The target is Gp239.

Target sequence: MRKAELVSKLVDRVEGLSAEKASKAINGVFDIIAEALEKGDSYSHDKFGTFKVVTRAPRKGRNPKTGETIEIDAKNAVKLIVSSHLKDVVNESNK

Starting nanobody, numbered sequentially along the chain: QVQLQESGGGLVQAGGSLRLSCAVSGSISSFAQMGWYRQAPGKQREFVASILGGGDAAYRDSVKGRFTISRDNAKNTVYLQMNSLKPEDTAVYYCNAQKFHIFRGPGVDNYWGQGTQVTVSS

The predicted pose of the binder on its target:
């Protein structure tokens, strides 16, 4: 699903919402989440998950060309840590 | 211009403790991550510890449990408490501050202090 379909579905859910306002609201949501991540903060959305920065400490690796053990430097990644509620939905858990 | 000023280095006997400080000339809350790196003579600069704006900390395995990074946003200062110091901890310690970029293309701006010498004698 791309943004245009998301806008259409949001307009269908919210009485009186225009496609233009829906598009701006969707962009605003992701911009605000991104601004939090730029500060090293997180955003938690109930029953969905948490957007956060995760730091991986340096670790040992192997240079594939030489076979030498090398240190892989610390790295940051942006992650969505999925809630248990959302995990249960896609696994069709019994009951 | 962002300026980082380290202090608290010195000479200490093995098993001793030091507390490093890094004063930031601007607001430290404007940085996504604060951290400490170190460089021994003839070696590459290596990561020691970092702390995110949300408070999560990360450590190099060789210092985990001995070193603690913390930040005081009101004082615009980052600390590294170094306990149970070993001769192999001898290095120049550098304060690092990072700003993340998502909107202007992916990247990280790095700001470095001048360094403070830590020497651990046996």
């Amino acid at each position: 699903m791309r943004k245009a379909e998301l806008v259409s579905k949001l307009v269908d859910r919210v009485e009186g919402l225009s496609a233009e306002k829906a598009s701006k609201a969707i962009n605003g949501v992701f911009d605000i989440i991104a601004e939090a991540l730029e500060k090293g903060d997180s955003y938690s959305h109930d029953k969905f998950g948490t957007f956060k920065v995760v730091t991986r400490a340096p670790r040992k690796g192997r240079n594939p060309k030489t076979g030498e053990t090398i240190e892989i430097d610390a790295k940051n990644a942006v992650k969505l840590i999925v809630s248990s509620h959302l995990k249960d939905v896609v696994n069709e858990s019994n009951k | 211009q962002v300026q980082l000023q380290e202090s608290g280095g010195g000479l200490v006997q093995a098993g001793g403790s030091l507390r490093l400080s890094c004063a930031v000339s601007g607001s430290i809350s404007s940085f996504a991550q604060m951290g400490w790196y170190r460089q021994a003579p003839g070696k590459q600069r290596e990561f020691v510890a970092s702390i995110l704006g949300g408070g999560d900390a990360a450590y190099r395995d060789s210092v985990k449990g001995r070193f603690t990074i913390s930040r005081d946003n009101a004082k615009n200062t980052v600390y590294l408490q170094m306990n149970s110091l070993k001769p192999e901890d001898t290095a120049v310690y550098y304060c690092n501050a990072q700003k993340f970029h998502i909107f202007r293309g992916p990247g990280v701006d790095n700001y470095w202090g001048q360094g403070t010498q830590v020497t651990v004698s046996s």

The structures and effects on binding described here are computed estimates, plausible but not measured.

## Mutant 1: Q33N

Q33N, in CDR1 of the binder, is predicted to bind more tightly than the starting design. The original glutamine forms hydrogen bonds with T55 and N76, on the target's strands. Asparagine offers the same amide on a side chain one carbon shorter, and here it retains only the bond to N76.

The gains appear in neighbouring binder residues: L52 now packs against target V54, Q98 bonds to target N76, and F100 rests against that same asparagine. The shorter side chain may let the surrounding loops settle closer to the strands. A replacement has to be judged by its whole neighbourhood, since it can give up a contact and still help. This mutant becomes the current lead.

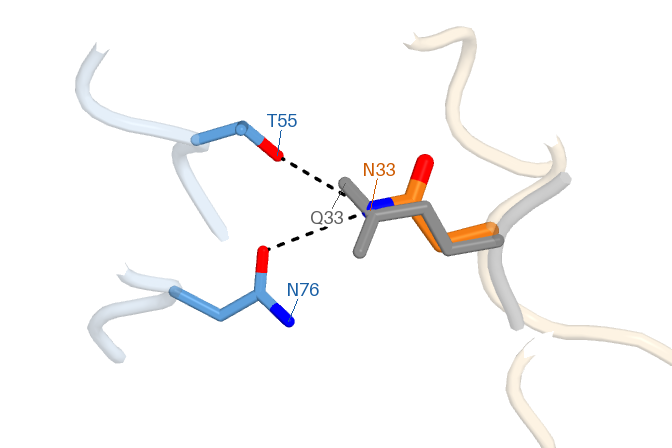
Q33N beside target T55 and N76, with the old side chain in gray, the new one in orange and the target's residues in blue. Throughout, dashed lines are the polar contacts of just the one model drawn; the discussion ignores those that don't recur across predictions.

## Mutant 2: A32G + G54N

With A32G + G54N, the modelled interface improves. In CDR1, A32 packs against target K39 at the end of a helix, whereas glycine makes a backbone-to-backbone hydrogen bond with the adjacent E38. Removing the methyl group plausibly lets the main chain approach or turn toward the helix.

In CDR2, position 54 keeps its backbone bond to target G40. Asparagine tolerates many of the turn conformations that glycine adopts, which may be why it fits. The new bond points to A32G, but the pair is tested together and the credit cannot be divided. Both replacements are carried forward.

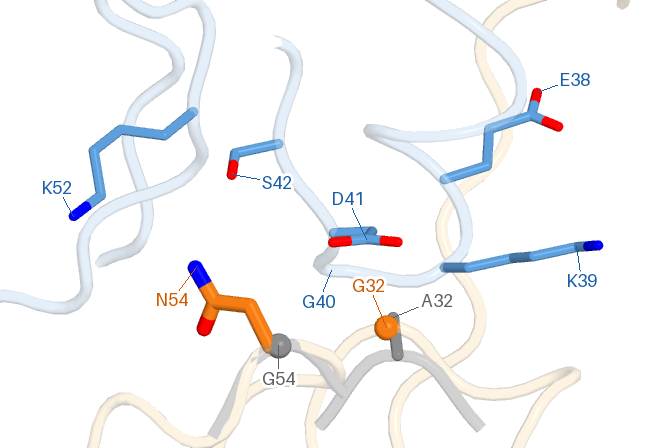
G54N and A32G, shown with target E38, K39, G40, D41, S42 and K52.

## Mutant 3: A57T + F103R + P106K

The triple replacement A57T + F103R + P106K comes out ahead in the prediction. In the current lead, F103 of CDR3 lies against D31 and A34 on an acidic face of the target helix. Arginine packs along A34, E35 and E38, forms a salt bridge with E38, and bonds to that glutamate through its own backbone. Its chemistry suits the site, with an aliphatic stem to cover the helix and a positive tip to meet a carboxylate.

Binder positions 57 in CDR2 and 106 in CDR3 make no lasting contact before or after. F103R is the most visible change, although indirect effects of the other replacements cannot be excluded. All three enter the current lead.

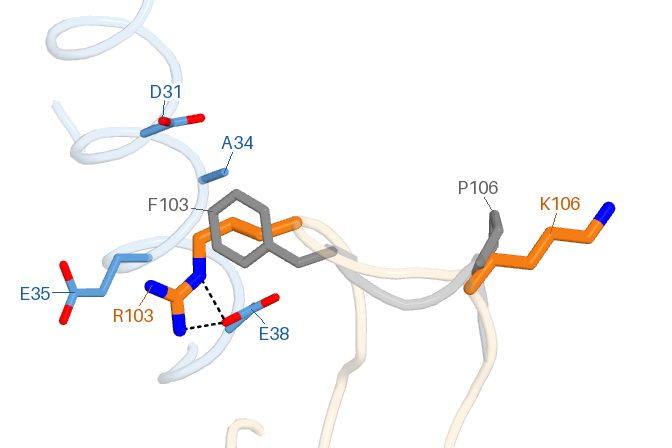
F103R and P106K, shown with target D31, A34, E35 and E38.

## Mutant 4: S29Q

S29Q leaves predicted binding essentially unchanged. The CDR1 serine only grazes target K39, and the longer glutamine does no more. A polar side chain at the rim probably remains mostly in water, where extra length gains little. The current lead keeps S29.

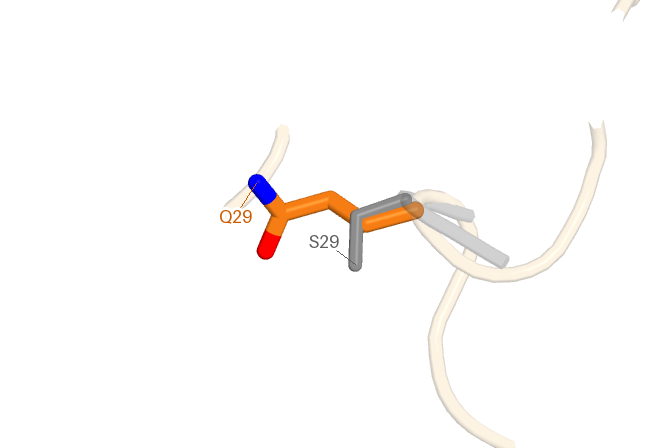
S29Q, with no target residue near enough to be drawn.

## Mutant 5: G32K + G53Y + F100Y

G32K + G53Y + F100Y is predicted to impair binding severely. The mutant has no reliable placement on the target, so its contacts cannot be read.

The old contacts suggest possible causes. Binder G32 bonds to the backbone of target E38, and G53 of CDR2 sits at the edge of target K39 and G40. Large side chains may crowd both sites, and lysine would also bring a positive charge near K39. Tyrosine at CDR3 position 100 adds a hydroxyl to a ring that packs against target E38, V53 and N76. Any of these could contribute, and none is retained.

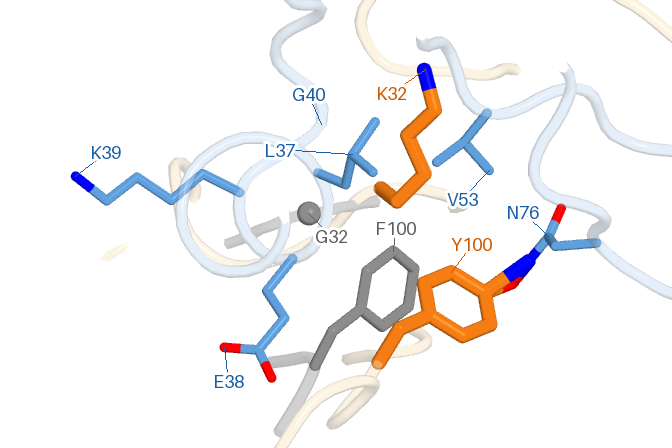
G32K and F100Y, shown with target L37, E38, K39, G40, V53 and N76.

## Mutant 6: F31I + N33T + K106P

F31I + N33T + K106P is predicted to bind more weakly than the current lead. In CDR1, isoleucine brushes target E38 and K39 much as F31 does. N33, which in the current lead only lightly touches target T55 and N76, becomes a threonine that skims N76 alone. Restoring proline at 106 leaves that position out of contact.

The clearest loss is at an unchanged residue, as binder G32 gives up its backbone bond to target E38. Isoleucine and threonine both branch at the beta carbon, and placing them on either side of the glycine may alter the loop's shape. The mutant is set aside.

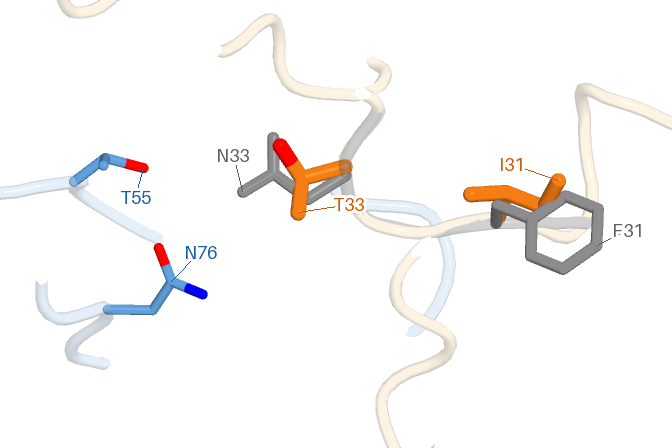
F31I and N33T, shown with target T55 and N76.

## Mutant 7: F31Q

The modelled interface deteriorates sharply with F31Q. Glutamine loses the faint contact that phenylalanine has with target E38 and K39. Binder N33 gains a hydrogen bond to the backbone of E38, but the bond from G32 to E38 disappears, suggesting that CDR1 has shifted against the helix.

So large an effect is hard to attribute to the ring's slight contact with the target. More likely, F31 supports the conformation of its own loop in a way that a flexible polar side chain cannot. The phenylalanine stays.

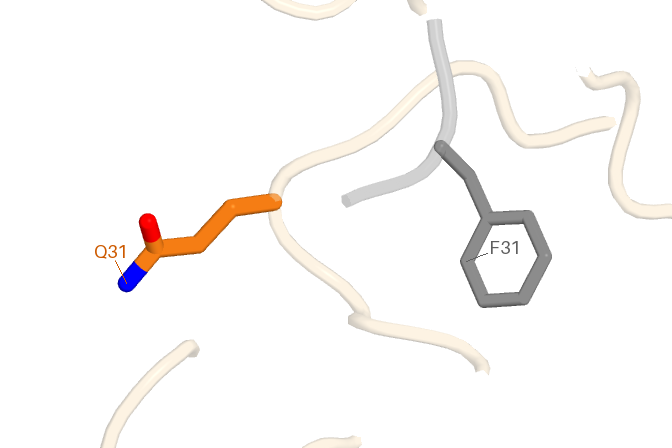
F31Q, with the old binder laid onto the new pose and no target residue close enough to be drawn.

## Mutant 8: S29L + F31D + F100Q

S29L + F31D + F100Q falls far behind in the prediction, and no binding arrangement emerges with confidence. Leucine puts a hydrophobic group where serine skirts target K39. Aspartate removes the F31 ring and introduces negative charge near target E38. Glutamine takes away the aromatic surface that F100 lays against target E38, V53 and N76.

Because replacing F31 alone is already costly in mutant 7, this result does not establish a separate penalty at 29 or 100. The current lead stands.

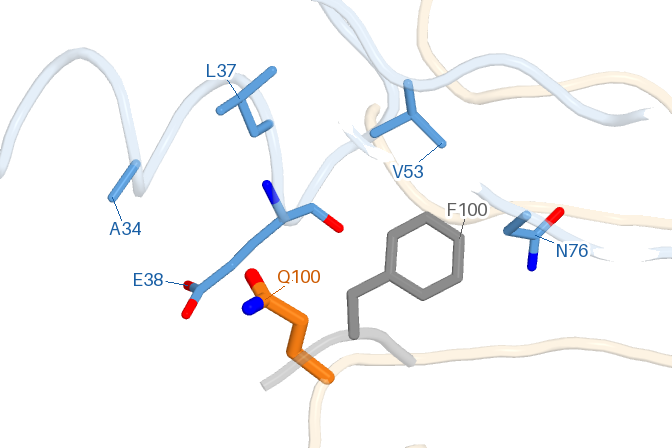
F100Q, with the mutant laid onto the earlier design's pose, shown with target A34, L37, E38, V53 and N76.

## Mutant 9: G53E

On its own, G53E is predicted to bind much more weakly. Glycine makes only glancing contact with target K39 and G40, while glutamate packs against G40 and forms a backbone-to-backbone bond with it.

These added contacts do not explain the outcome. The CDR2 turn may need the conformational freedom of glycine, or the carboxylate may be poorly placed near target D41. In either case, more contact need not mean a better design, and G53 is retained.

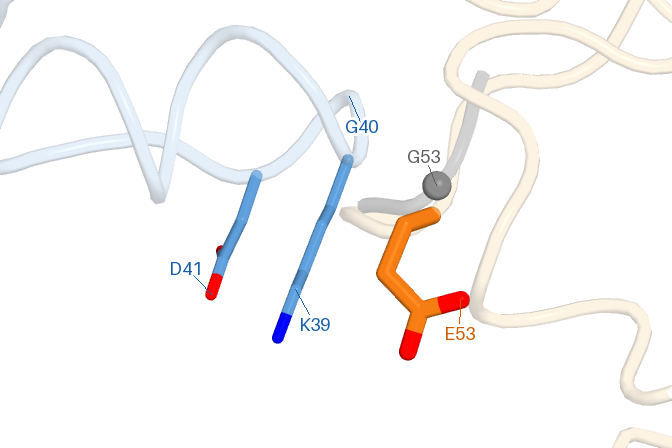
G53E, shown with target K39, G40 and D41.

## Mutant 10: F31I + N33T + L52N

F31I + N33T + L52N comes out behind the current lead in the prediction. I31 again grazes target E38 and K39, and T33 now lightly touches only T55. In CDR2, the packing of L52 against target V53 and V54 gives way to a hydrogen bond from asparagine to the backbone of V53.

That exchange may be unfavourable, since leucine buries nonpolar surface while an amide must shed water to make its bond. However, F31I + N33T also occurs in mutant 6, so the shared pair could account for both declines. None of these replacements is kept.

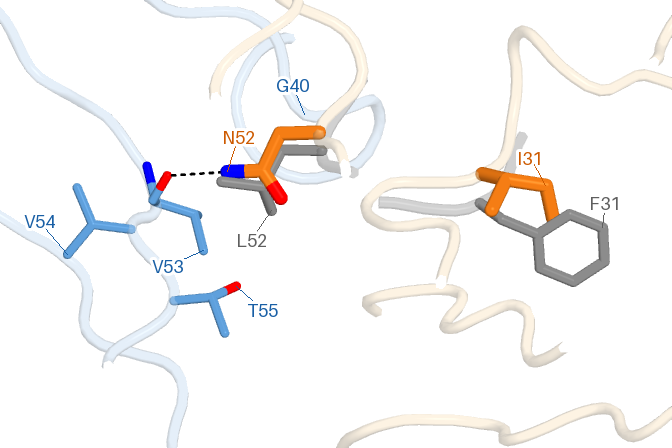
L52N and F31I, shown with target G40, V53, V54 and T55.

## Mutant 11: S29N

S29N makes no appreciable difference to predicted binding. Like serine and glutamine, asparagine just reaches target K39, supporting the view that this rim position accepts various neutral polar residues. The current lead is unchanged.

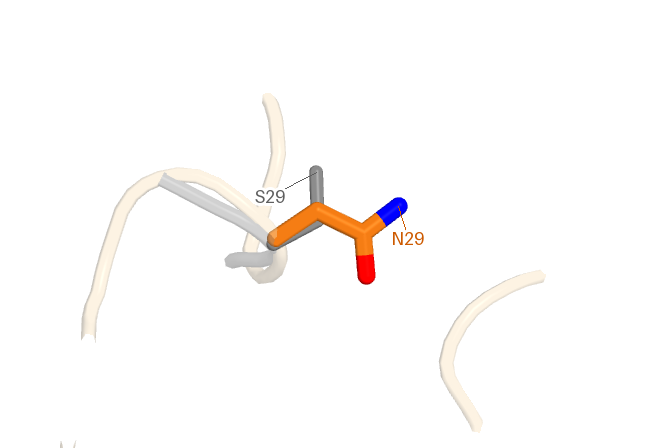
S29N, with no target residue within drawing range.

## Mutant 12: D109T

With D109T, the prediction stays about level. Neither aspartate nor threonine at this CDR3 position has a persistent contact with the target, so the lost charge has no evident interface role. D109 remains.

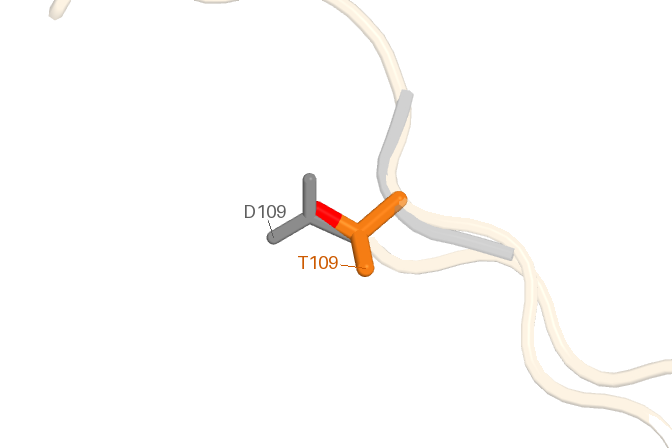
D109T, with no target residue close enough to appear.

## Mutant 13: S29E + G32Q + G53Y

For S29E + G32Q + G53Y, predicted binding is far weaker. E29 loses the serine's light touch on target K39. Q32 packs against target E38 and K39 and bonds to the backbone of E38, in place of glycine's main-chain bond. Y53 presses on target G40, which glycine only brushes.

Meanwhile, established contacts disappear across the binder: N54 loses its backbone bond to G40, F100 its packing on E38, and R103 its salt bridge with E38. Bulk at the former glycines probably holds the binder away from the helix end, disturbing even CDR3. The mutant is not carried forward.

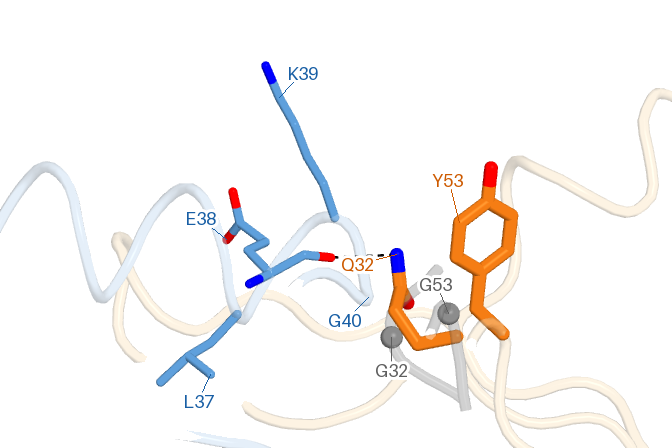
G32Q and G53Y, shown with target L37, E38, K39 and G40.

## Mutant 14: R103N

R103N is predicted to bind about as well as the current lead. Asparagine gives up arginine's packing on target A34, E35 and E38, along with the salt bridge. It preserves the bond from its own backbone to E38 and adds a hydrogen bond to the backbone of target D31.

This qualifies the reading of mutant 3, because a positive charge is evidently not required here. Exposed salt bridges often contribute modestly, and the shared backbone bond may matter more. R103 stays in the current lead.

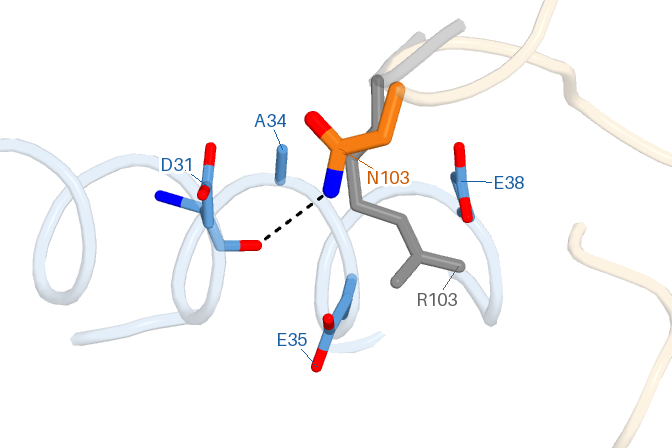
R103N, shown with target D31, A34, E35 and E38.

## Mutant 15: G53P

G53P is predicted to impair binding. Proline packs against target G40 more fully than glycine does, but the backbone bonds from binder G32 to target E38 and from binder N54 to G40 are both lost.

Proline restricts the main chain and lacks an amide hydrogen, so it may reshape the turn. Every replacement tried at 53 accompanies a decline, which suggests a need for glycine's small size or flexibility rather than just an aversion to charge. The glycine is kept.

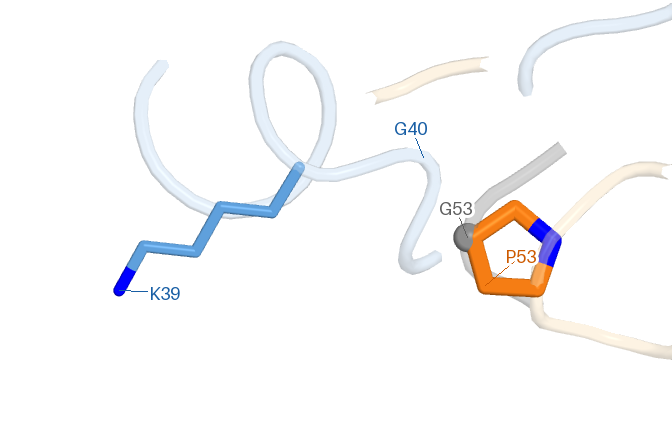
G53P, shown with target K39 and G40.

## Mutant 16: R104D

R104D is predicted to improve binding. Neither side chain at this CDR3 position makes a sustained contact with the target, so the contacts do not explain the gain. Nor does simple charge matching, as the nearby helix face is acidic. An indirect effect on the loop that presents I102 and R103 is possible. The replacement joins the current lead.

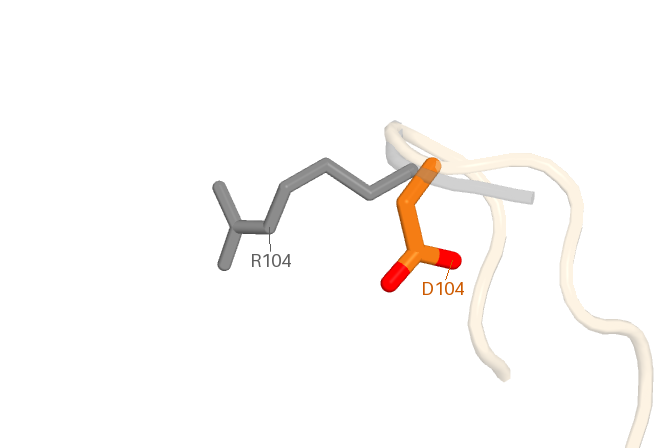
R104D, with no target residue near enough to be shown.

## The resulting design

Mutant 16 is the best design overall, carrying A32G + Q33N + G54N + A57T + F103R + R104D + P106K. It is predicted to bind much more tightly than the starting nanobody, and its interface is modelled with confidence.

Final sequence: QVQLQESGGGLVQAGGSLRLSCAVSGSISSFGNMGWYRQAPGKQREFVASILGNGDTAYRDSVKGRFTISRDNAKNTVYLQMNSLKPEDTAVYYCNAQKFHIRDGKGVDNYWGQGTQVTVSS

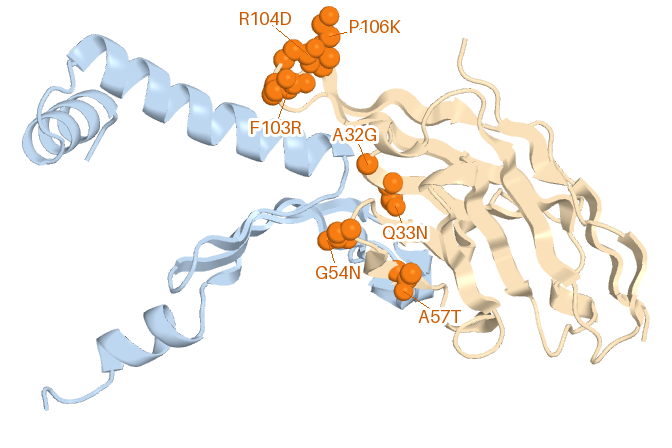
The whole final complex, with the target in pale blue, the binder in pale orange and side chains that differ from the start as orange spheres.

## What Gp239 wants from a binder

The predictions favor a close main-chain fit around target E38 to G40. In the final design, binder G32, I102 and R103 bond to E38 through their backbones, while G53 and N54 do so to G40. Glycine is preferred at 32 and 53, with phenylalanine at 31 apparently supporting CDR1. Along the helix, I102 covers target L37 and E38, and R103 forms salt bridges with E35 and E38, although asparagine serves comparably at 103.

On the target's strands, the modelled interface pairs nonpolar packing with amide hydrogen bonds. Binder L52 covers V53 and V54, F100 spans V53 and the helical E38, and A58 and framework F47 rest on T55, with F47 also reaching P58 and A74. Binder N33 bonds to T55 and N76, and Q98 to N76. Salt bridges join binder D56 to target K52 and binder R60 to target E71, though binder E46 remains near the like-charged E71. Most of these positions are not varied alone, so their importance is inferred from the structure.

The predictions favor aspartate over arginine at 104 and are indifferent to the single replacements tried at 29 and 109. They argue against bulk at 32 or 53, proline at 53, loss of the ring at 31, and new side-chain contacts gained at the expense of the backbone fit.